# Substitutions in a minibinder against anthranilate synthase component II

Target, anthranilate synthase component II: MTRVVFIDNFDSFTYNLVEYVSQHDGTETAVRRNTASLSEIEALDPDAIVISPGPGHPKNDRDVGVTMDVVSELSTEVPTLGVCLGLEAAVYAHGGTISRAPEPIHGKAFPVDHDGEGVYAGLEQGFRAGRYHSLVAESVPDCFAVTATTDHEGEELVMGVRHRAHPLECVQFHPESVLTGVGHDIIANFLDTVRGQ

Starting minibinder, 89 residues: MKLHEKYELYMKKLKKKVIKEVAENVENEDELKFLEILERVFTEILELFQKAVEESKEEDKDKVVEIHREKFIERLGRLLDWFEYKTNQ

Here is the predicted structure of the unmutated complex.
């Protein structure tokens, strides 16, 4: 039985992510808002953590709450997937910078170029993904590899990062979006890494 | 027009009017974030609805409306929960 704990950053679509995970046999899910303490999350004894999207900015403690402790502390041992705000929090917590996107990206699918590993295992290059973000990683700390990008009018935007030493992987796009046709494959690949596959 | 066709039409019109009205009244970063998520809620609901209708038998297409109306209400409610949390400090 694989226990997947979701950190909900007050996102309208957290339960889409929960649904995607709960479809896998041998998984159980629990959801806690980012207002929970780190000790409350640890007490759930998670086998994996998923950090939801959210409307906040990682510079504001109330926007991200316990997310910052998870990406800094628990993700050193517990496999963690960060989605959208989760990527931004992970990058920010490790010393990177977050800036406004060249233009807000809402409701459009864009091609994603990726490294074919981790959550991207077996996925075609250039798969289309839904993007709903006004923030991007401007600088990515050396502890992360940039694992996915997209081209936006001649500029390369970060779409994924993977920690080089810890089981922490993040995506800027939304696997849970109807615009992301490979969303279930992304989740399946994440769960494969949790189970040692 | 069938129910599913009217639903799609009026949801598109509602999206346009609501997004415009909210955008004209944005005064701070939190309200801008509210607008961004609100636009996502409409976009996702419309895309999910269109896909579900395309995949349904003709006789079942109108039944899609109820399910997607419920999803819209839930997702909008969670956005409003966030906004209340943010404004209550």
């Amino acid at each position: 039985m694989t226990r997947v704990v979701f950190i909900d950053n007050f996102d309208s679509f957290t339960y889409n992510l929960v649904e995607y995970v709960s479809q896998h046999d041998g998984t159980e899910t629990a959801v806690r808002r980012n207002t929970a303490s780190l000790s409350e999350i640890e007490a759930l004894d998670p086998d994996a953590i998923v950090i939801s999207p959210g409307p906040g900015h990682p510079k504001n403690d109330r926007d991200v709450g316990v997310t910052m402790d998870v990406v800094s502390e628990l993700s050193t041992e517990v496999p963690t997937l960060g989605v959208c705000l989760g990527l931004e929090a992970a990058v920010y917590a490790h010393g990177g910078t977050i800036s406004r996107a060249p233009e807000p990206i809402h409701g459009k699918a864009f091609p994603v170029d990726h490294d074919g590993e981790g959550v991207y295992a077996g996925l075609e290059q250039g798969f289309r993904a839904g993007r709903y973000h006004s923030l991007v990683a401007e600088s990515v700390p050396d502890c992360f590899a940039v694992t996915a990008t997209t081209d936006h009018e001649g500029e390369e935007l970060v779409m994924g990062v993977r920690h080089r030493a810890h089981p922490l992987e993040c995506v800027q796009f939304h696997p849970e979006s109807v615009l992301t046709g490979v969303g279930h494959d992304i989740i399946a690949n994440f769960l494969d890494t949790v189970r040692g596959q | 027009m069938k129910l599913h066709e009217k639903y799609e039409l009026y949801m598109k019109k509602l999206k346009k009017k609501v997004i415009k009205e909210v955008a004209e009244n944005v005064e701070n970063e939190d309200e801008l974030k509210f607008l961004e998520i609100l636009e996502r809620v409409f976009t996702e609901i419309l895309e999910l609805f269109q896909k579900a209708v395309e995949e349904s038998k003709e006789e079942d297409k109108d039944k899609v409306v109820e399910i997607h109306r419920e999803k819209f209400i839930e997702r909008l409610g969670r956005l409003l929960d966030w906004f209340e949390y943010k404004t209550n400090q």

The site consisted largely of target loops, with nonpolar patches at Phe10, Phe13, Pro55, Val178 and Leu179 set among polar and charged residues. Binder helix 2 ran from target Pro55 past Phe13 and Tyr132 to Val178, while helix 3 lay along target Ser12, Phe10 and Arg62. All structures and outcomes here were computed, by predicting each complex and assessing its interface, and none was measured.

Each candidate was built from and compared with the working design, the best up to that point. Substitutions always refer to the binder.

## 1. Val41Tyr, Arg78Lys and Lys86Tyr

Predicted binding was weaker with Val41Tyr, Arg78Lys and Lys86Tyr. Originally, binder Val41 rested on target Phe13, while Arg78 and Lys86 formed salt bridges to target Asp8 and Asp63, respectively. The candidate could not be placed reliably, so crowding and disturbed charge pairing were only possible explanations.

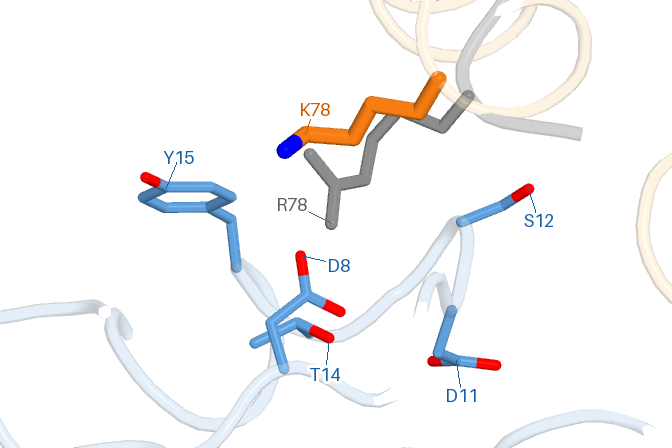
Arg78Lys, with the old side chain gray, the new one orange, and target Asp8, Asp11, Ser12 and Tyr15 blue. Here and below, any dashes link polar atoms that lie close in one sampled model; a bond that most other predictions lack is treated as absent in the text.

## 2. Glu44Gly, Leu79Met and Tyr85Arg

Together, Glu44Gly, Leu79Met and Tyr85Arg were expected to hurt. Binder Glu44 had hydrogen-bonded to target Tyr132, Ser177 and the Val178 backbone. Leu79 had grazed target Ser12, and Tyr85 had lain against target Phe10, Thr35 and Arg62. No dependable pose emerged, and no single substitution could be blamed.

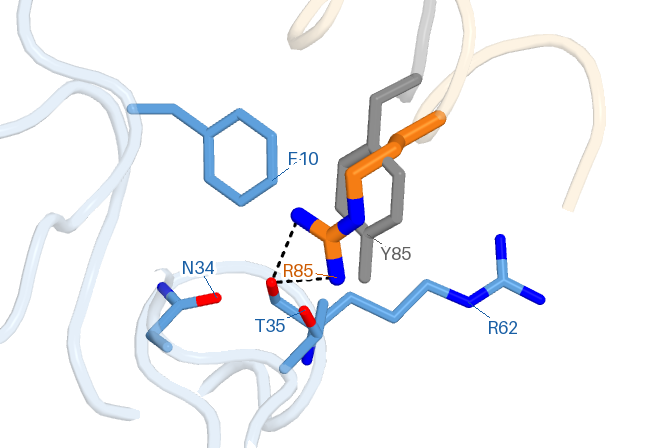
Tyr85Arg beside target Phe10, Thr35 and Arg62.

## 3. Glu44His

Glu44His alone was predicted to be damaging, and the starting design stayed in place. The model left the new pose uncertain. Plausibly, a mostly neutral histidine ring could not reproduce the hydrogen bonds that glutamate's carboxylate accepted around target Tyr132 and Ser177.

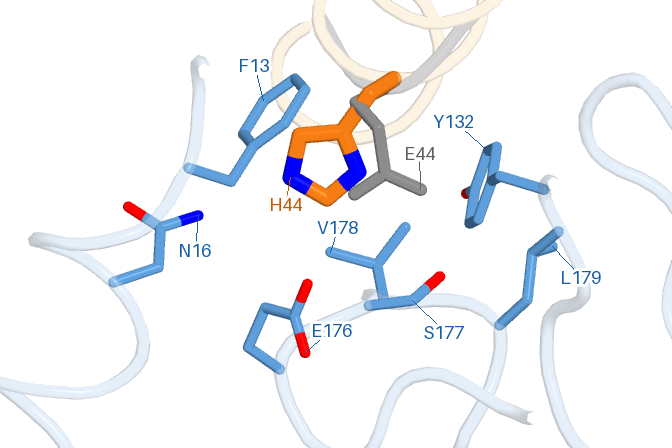
Glu44His among target Phe13, Tyr132, Ser177 and Val178.

## 4. Lys33Ser, Glu44Asp and Gln89Glu

Lys33Ser, Glu44Asp and Gln89Glu left predicted binding about unchanged and were not kept. Binder Ser33 lost lysine's hydrogen bond to target Ser134, and the shorter Asp44 retained only its packing against target Phe13. At the binder's tail, Glu89 gained a salt bridge to target Arg62, which may have offset those losses.

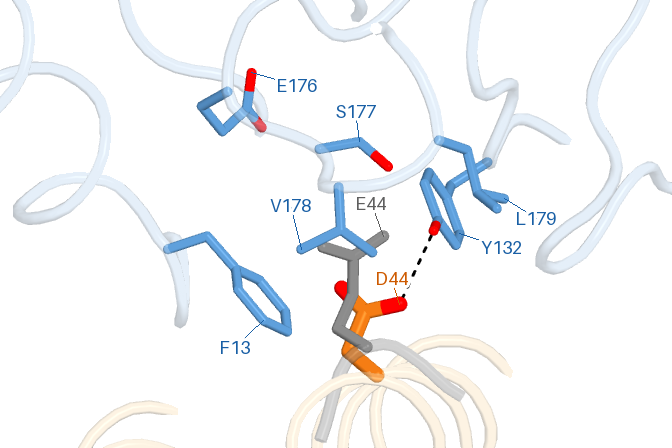
Glu44Asp with target Phe13, Tyr132 and Ser177.

## 5. Leu48Glu

Leu48Glu made predicted binding much stronger, and this candidate became the working design. Leucine and glutamate both leaned on target Val178 from helix 2, and distant binder Gln89 gained contact with target Arg62. These contacts did not explain so large a gain, though a polar side chain may have suited this edge of the site.

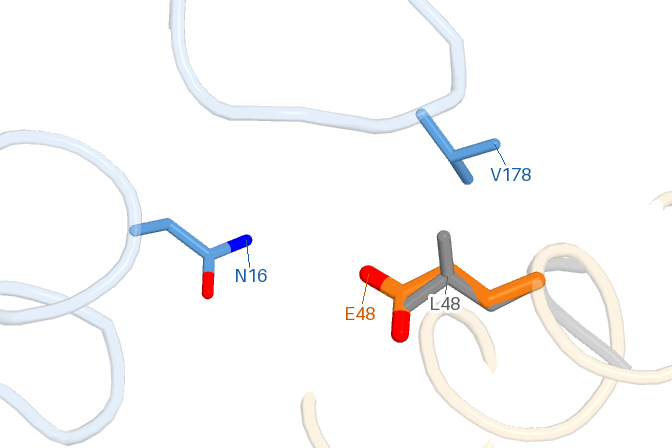
Leu48Glu near target Asn16 and Val178.

## 6. Lys33Thr

With Lys33Thr, the design was less likely to bind, by the model, and was set aside. Lysine had reached from helix 2 to hydrogen-bond with target Ser134, whereas threonine sat against target Pro55. In this sequence background, the packing apparently did not repay the lost bond.

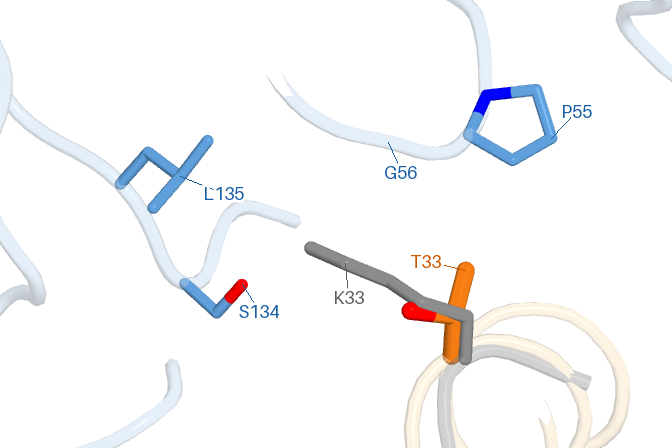
Lys33Thr beside target Pro55 and Ser134.

## 7. Trp82Leu

Predicted binding was sharply reduced by Trp82Leu. The tryptophan on helix 3 had spanned target Phe10 and Pro55, and without it the model found no reliable placement. Leucine, although also hydrophobic, was probably too small to cover the surface occupied by the broad indole ring.

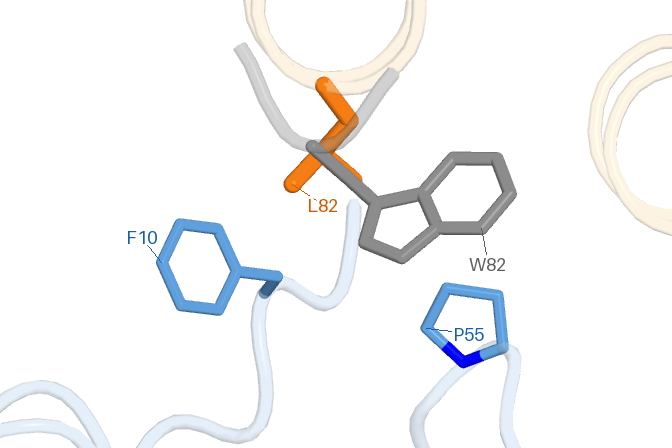
Trp82Leu laid onto the working design's pose, with target Phe10 and Pro55.

## 8. Glu29Ala

Glu29Ala was expected to hurt badly. The glutamate on helix 2 had formed a salt bridge with target Arg100, which alanine could not supply. Charge attraction may have helped position this end of the helix, but the candidate's pose was too uncertain to confirm that.

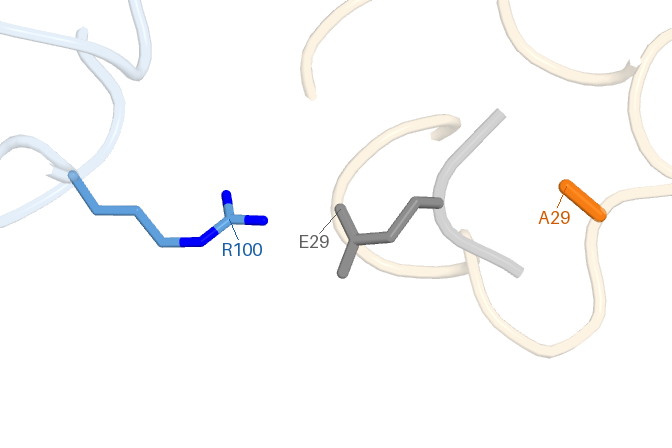
Glu29Ala laid onto the working design's pose, with target Arg100.

## 9. Tyr85Met

Tyr85Met gave much weaker predicted binding. From helix 3, methionine still touched target Phe10 and Arg62, but contact with target Thr35 disappeared, as did a hydrogen bond from the binder backbone to Arg62. The rigid ring seemingly seated this end of the helix better than a flexible chain did.

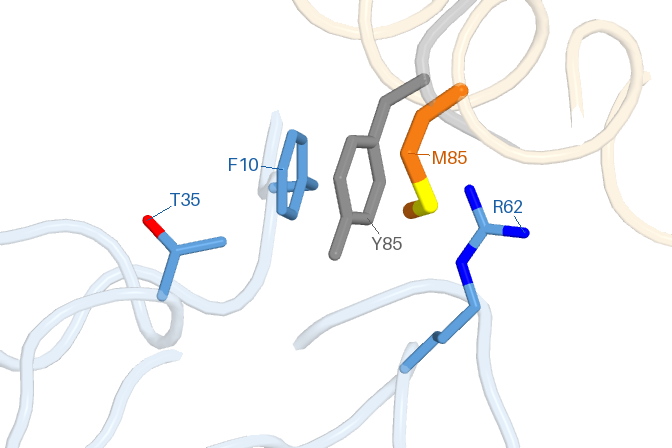
Tyr85Met among target Phe10, Thr35 and Arg62.

## 10. Arg78Tyr

Arg78Tyr was predicted to be severely damaging. Tyrosine preserved helix 3's packing against target Ser12 and Tyr15, but lost the salt bridge to target Asp8 and the hydrogen bond to the Asp11 backbone. Those polar interactions appeared to outweigh any repulsion between the binder's arginine and nearby target Arg33.

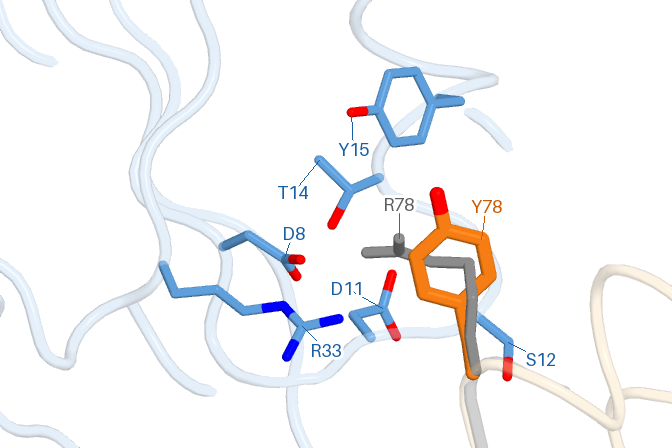
Arg78Tyr with target Asp8, Asp11, Ser12, Tyr15 and Arg33.

## 11. Glu29Asp, Glu39Asp and Lys86Phe

The combination of Glu29Asp, Glu39Asp and Lys86Phe reduced predicted binding. Binder Asp29 no longer paired with target Arg100, Asp39 only brushed target His106, and Phe86 met target Asp63 without lysine's salt bridge. Binder Tyr85 also let go of target Arg62. Lost charge pairs were a likely cause, though their effects could not be separated.

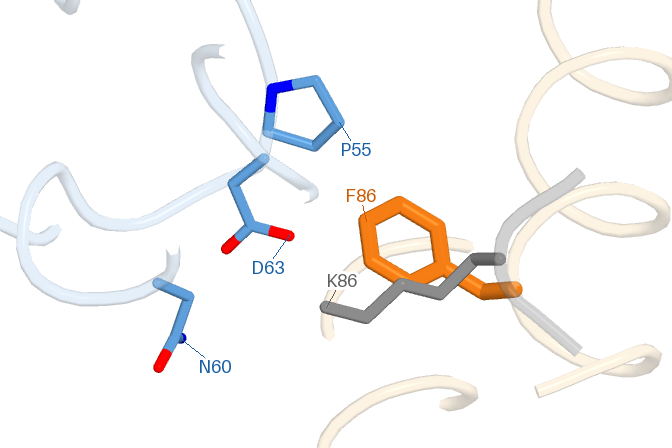
Lys86Phe near target Pro55, Asn60 and Asp63.

## 12. Arg75Asn

Arg75Asn made the design far less likely to bind, by the model. On helix 3, asparagine kept the backbone hydrogen bond to target Ser12 and contact with Phe13, but lost the packing against Ser12 and the hydrogen bond to target Asn16. Arginine's reach probably mattered, and new links from binder Lys71 to target Asn16 and binder Arg40 to target Asp11 did not compensate.

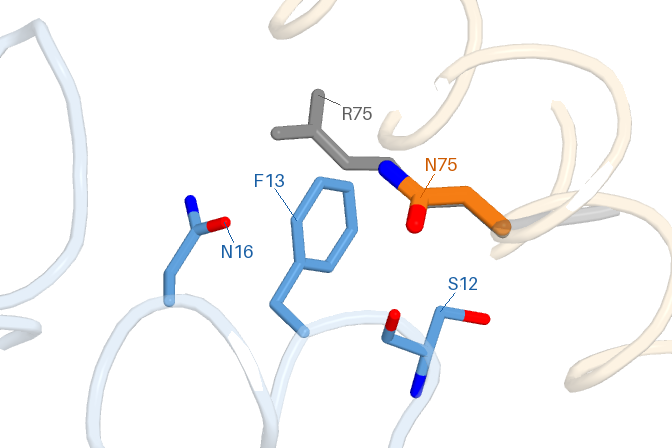
Arg75Asn beside target Ser12, Phe13 and Asn16.

## 13. Glu36Phe

Glu36Phe was predicted to be tolerated, with no clear gain, so the working design still carried only Leu48Glu. Glutamate on helix 2 had touched target His106, while phenylalanine also covered target Pro104, Ile105 and Tyr132. Broader contact was not in itself enough to improve the prediction.

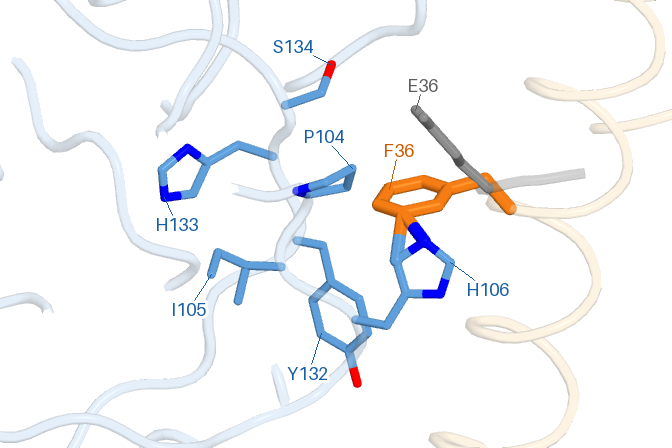
Glu36Phe with target Pro104, Ile105, His106 and Tyr132.

## 14. Lys33Thr, Ile37Gln and Ile45Ser

Predicted binding improved with Lys33Thr, Ile37Gln and Ile45Ser, and all entered the working design. On helix 2, Thr33 lay against target Pro55, Gln37 kept isoleucine's contact with that proline, and Ser45 skimmed target Phe13. Binder Glu36 gained a salt bridge to target Arg100 and a hydrogen bond to Ser134, and binder Glu39 met target His106. Some contacts lapsed, including binder Glu44's hydrogen bond to target Tyr132.

Lys33Thr alone had been unfavorable, so its companions mattered. Perhaps the helix settled differently, letting Glu36 take over the hydrogen bond that lysine had made.

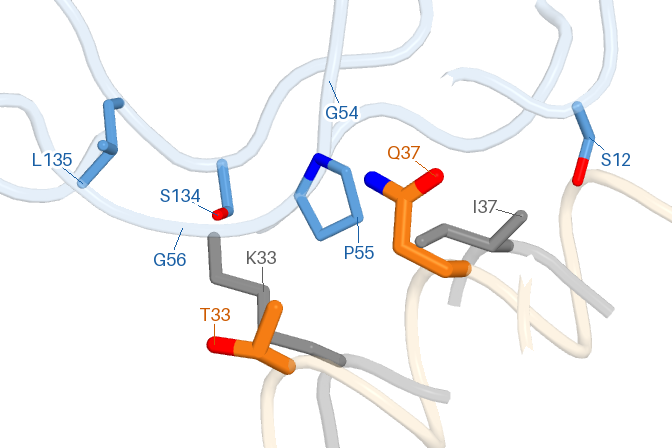
Lys33Thr and Ile37Gln around target Pro55, Gly56 and Ser134.

## 15. Glu47Leu

Glu47Leu was predicted to be advantageous and was carried forward. Glutamate on helix 2 had hydrogen-bonded to target Tyr132 and touched Leu179. Leucine covered both target Val178 and Leu179, a good chemical match for that nonpolar patch. Binder Glu44 also regained hydrogen bonds to target Tyr132 and Ser177, and binder Thr43 met Tyr132, so neighbors may have shared in the gain.

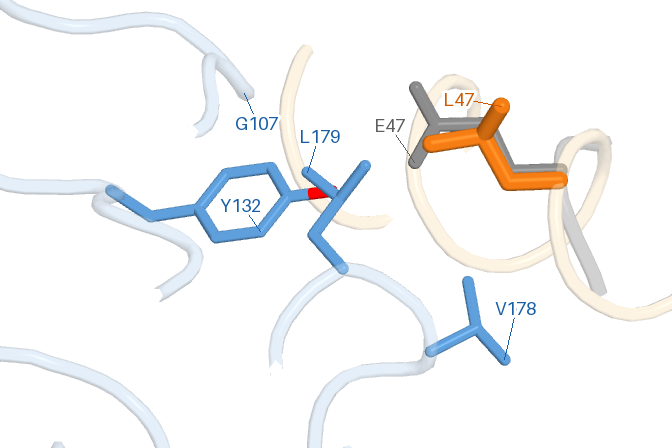
Glu47Leu beside target Tyr132, Val178 and Leu179.

## 16. Glu44Lys, Leu47Glu and Arg75Leu

Glu44Lys, Leu47Glu and Arg75Leu weakened predicted binding. Binder Lys44 traded glutamate's hydrogen bonds for one to target His174 and a salt bridge to Glu176, while binder Arg40 lost its links to target Asp11, Phe13 and His174. The neighboring positive side chains may have competed. However, Glu47 also gave up target Val178, and Leu75 could not hydrogen-bond to target Asn16, so the cause was unresolved.

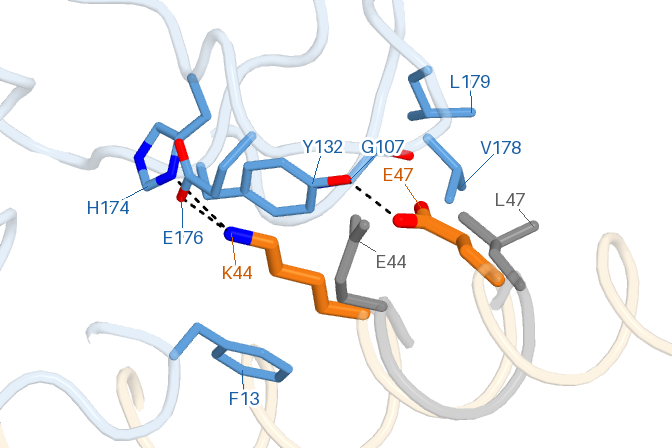
Glu44Lys and Leu47Glu with target Tyr132, His174, Glu176 and Leu179.

## 17. Glu44Trp, Leu79Thr and Trp82Gly

As a group, Glu44Trp, Leu79Thr and Trp82Gly were expected to hurt. Binder Trp44 packed widely around target Phe13 and Tyr132 but made none of glutamate's hydrogen bonds. Thr79 gained a hydrogen bond to target Ser12. Gly82 scarcely reached target Phe10, giving up tryptophan's packing and its hydrogen bond to target Asp63. Contacts shifted elsewhere too, but the losses at binder positions 44 and 82 were consistent with the earlier single substitutions there.

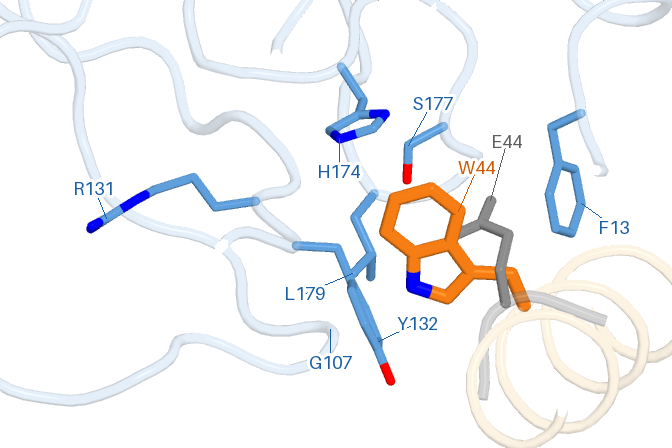
Glu44Trp among target Phe13, Tyr132, His174 and Ser177.

## 18. Thr33Phe

Predicted binding was essentially unchanged by Thr33Phe, and threonine stayed. The ring met target Gly56 and His57 in place of Pro55. Binder Leu32 gained contact with target Arg100, while binder Asp30 approached the like-charged target Asp63, so gains and costs may have cancelled.

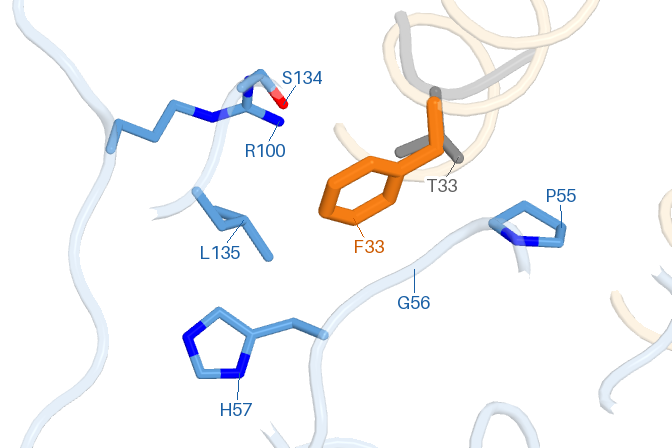
Thr33Phe near target Pro55, Gly56 and His57.

## The best design and what the predictions favored

Candidate 14's substitutions, Lys33Thr, Ile37Gln and Ile45Ser, together with Leu48Glu and Glu47Leu, made candidate 15 the best overall. Its interface was confidently modelled, and its predicted binding was much stronger than that of the start.

Final sequence: MKLHEKYELYMKKLKKKVIKEVAENVENEDELTFLEQLERVFTESLLEFQKAVEESKEEDKDKVVEIHREKFIERLGRLLDWFEYKTNQ

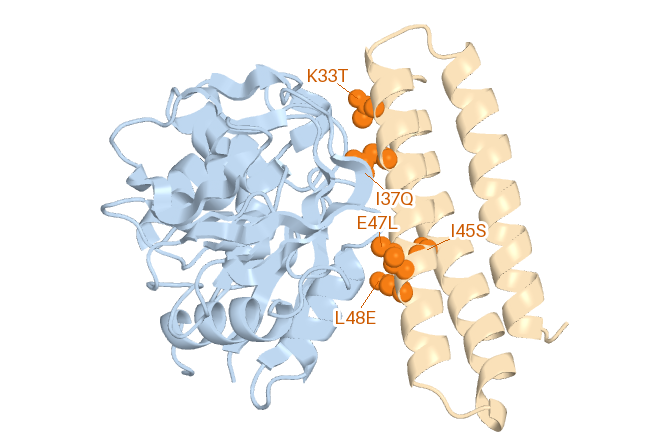
The whole final complex, with the target pale blue, the binder pale orange, and side chains that differ from the start as orange spheres.

On binder helix 3, the predictions favored long positive side chains followed by large aromatics. Arg75 reached target Asn16, Arg78 paired with target Asp8, and Trp82 and Tyr85 covered the surface around target Phe10. The single substitution tried at each was very costly.

On binder helix 2, they favored Glu44 as a hydrogen-bond acceptor near target Tyr132 and Ser177, nonpolar Leu47 against target Val178 and Leu179, and polar Glu48, which in the final model hydrogen-bonded to target Asn16. They also favored acidic Glu29, although its target partner shifted from Arg100 to Lys59. Binder Arg40 bridged target Asp11 and Glu176, and binder Lys86 paired with target Asp63, but neither was tested alone. Binder positions 33 and 36 accepted phenylalanine without benefit, and Thr33 was favored over lysine only in the company of Gln37 and Ser45.

The predictions argued against shrinking the aromatic anchors, giving up well-placed salt bridges, or trading hydrogen bonds for bulk alone.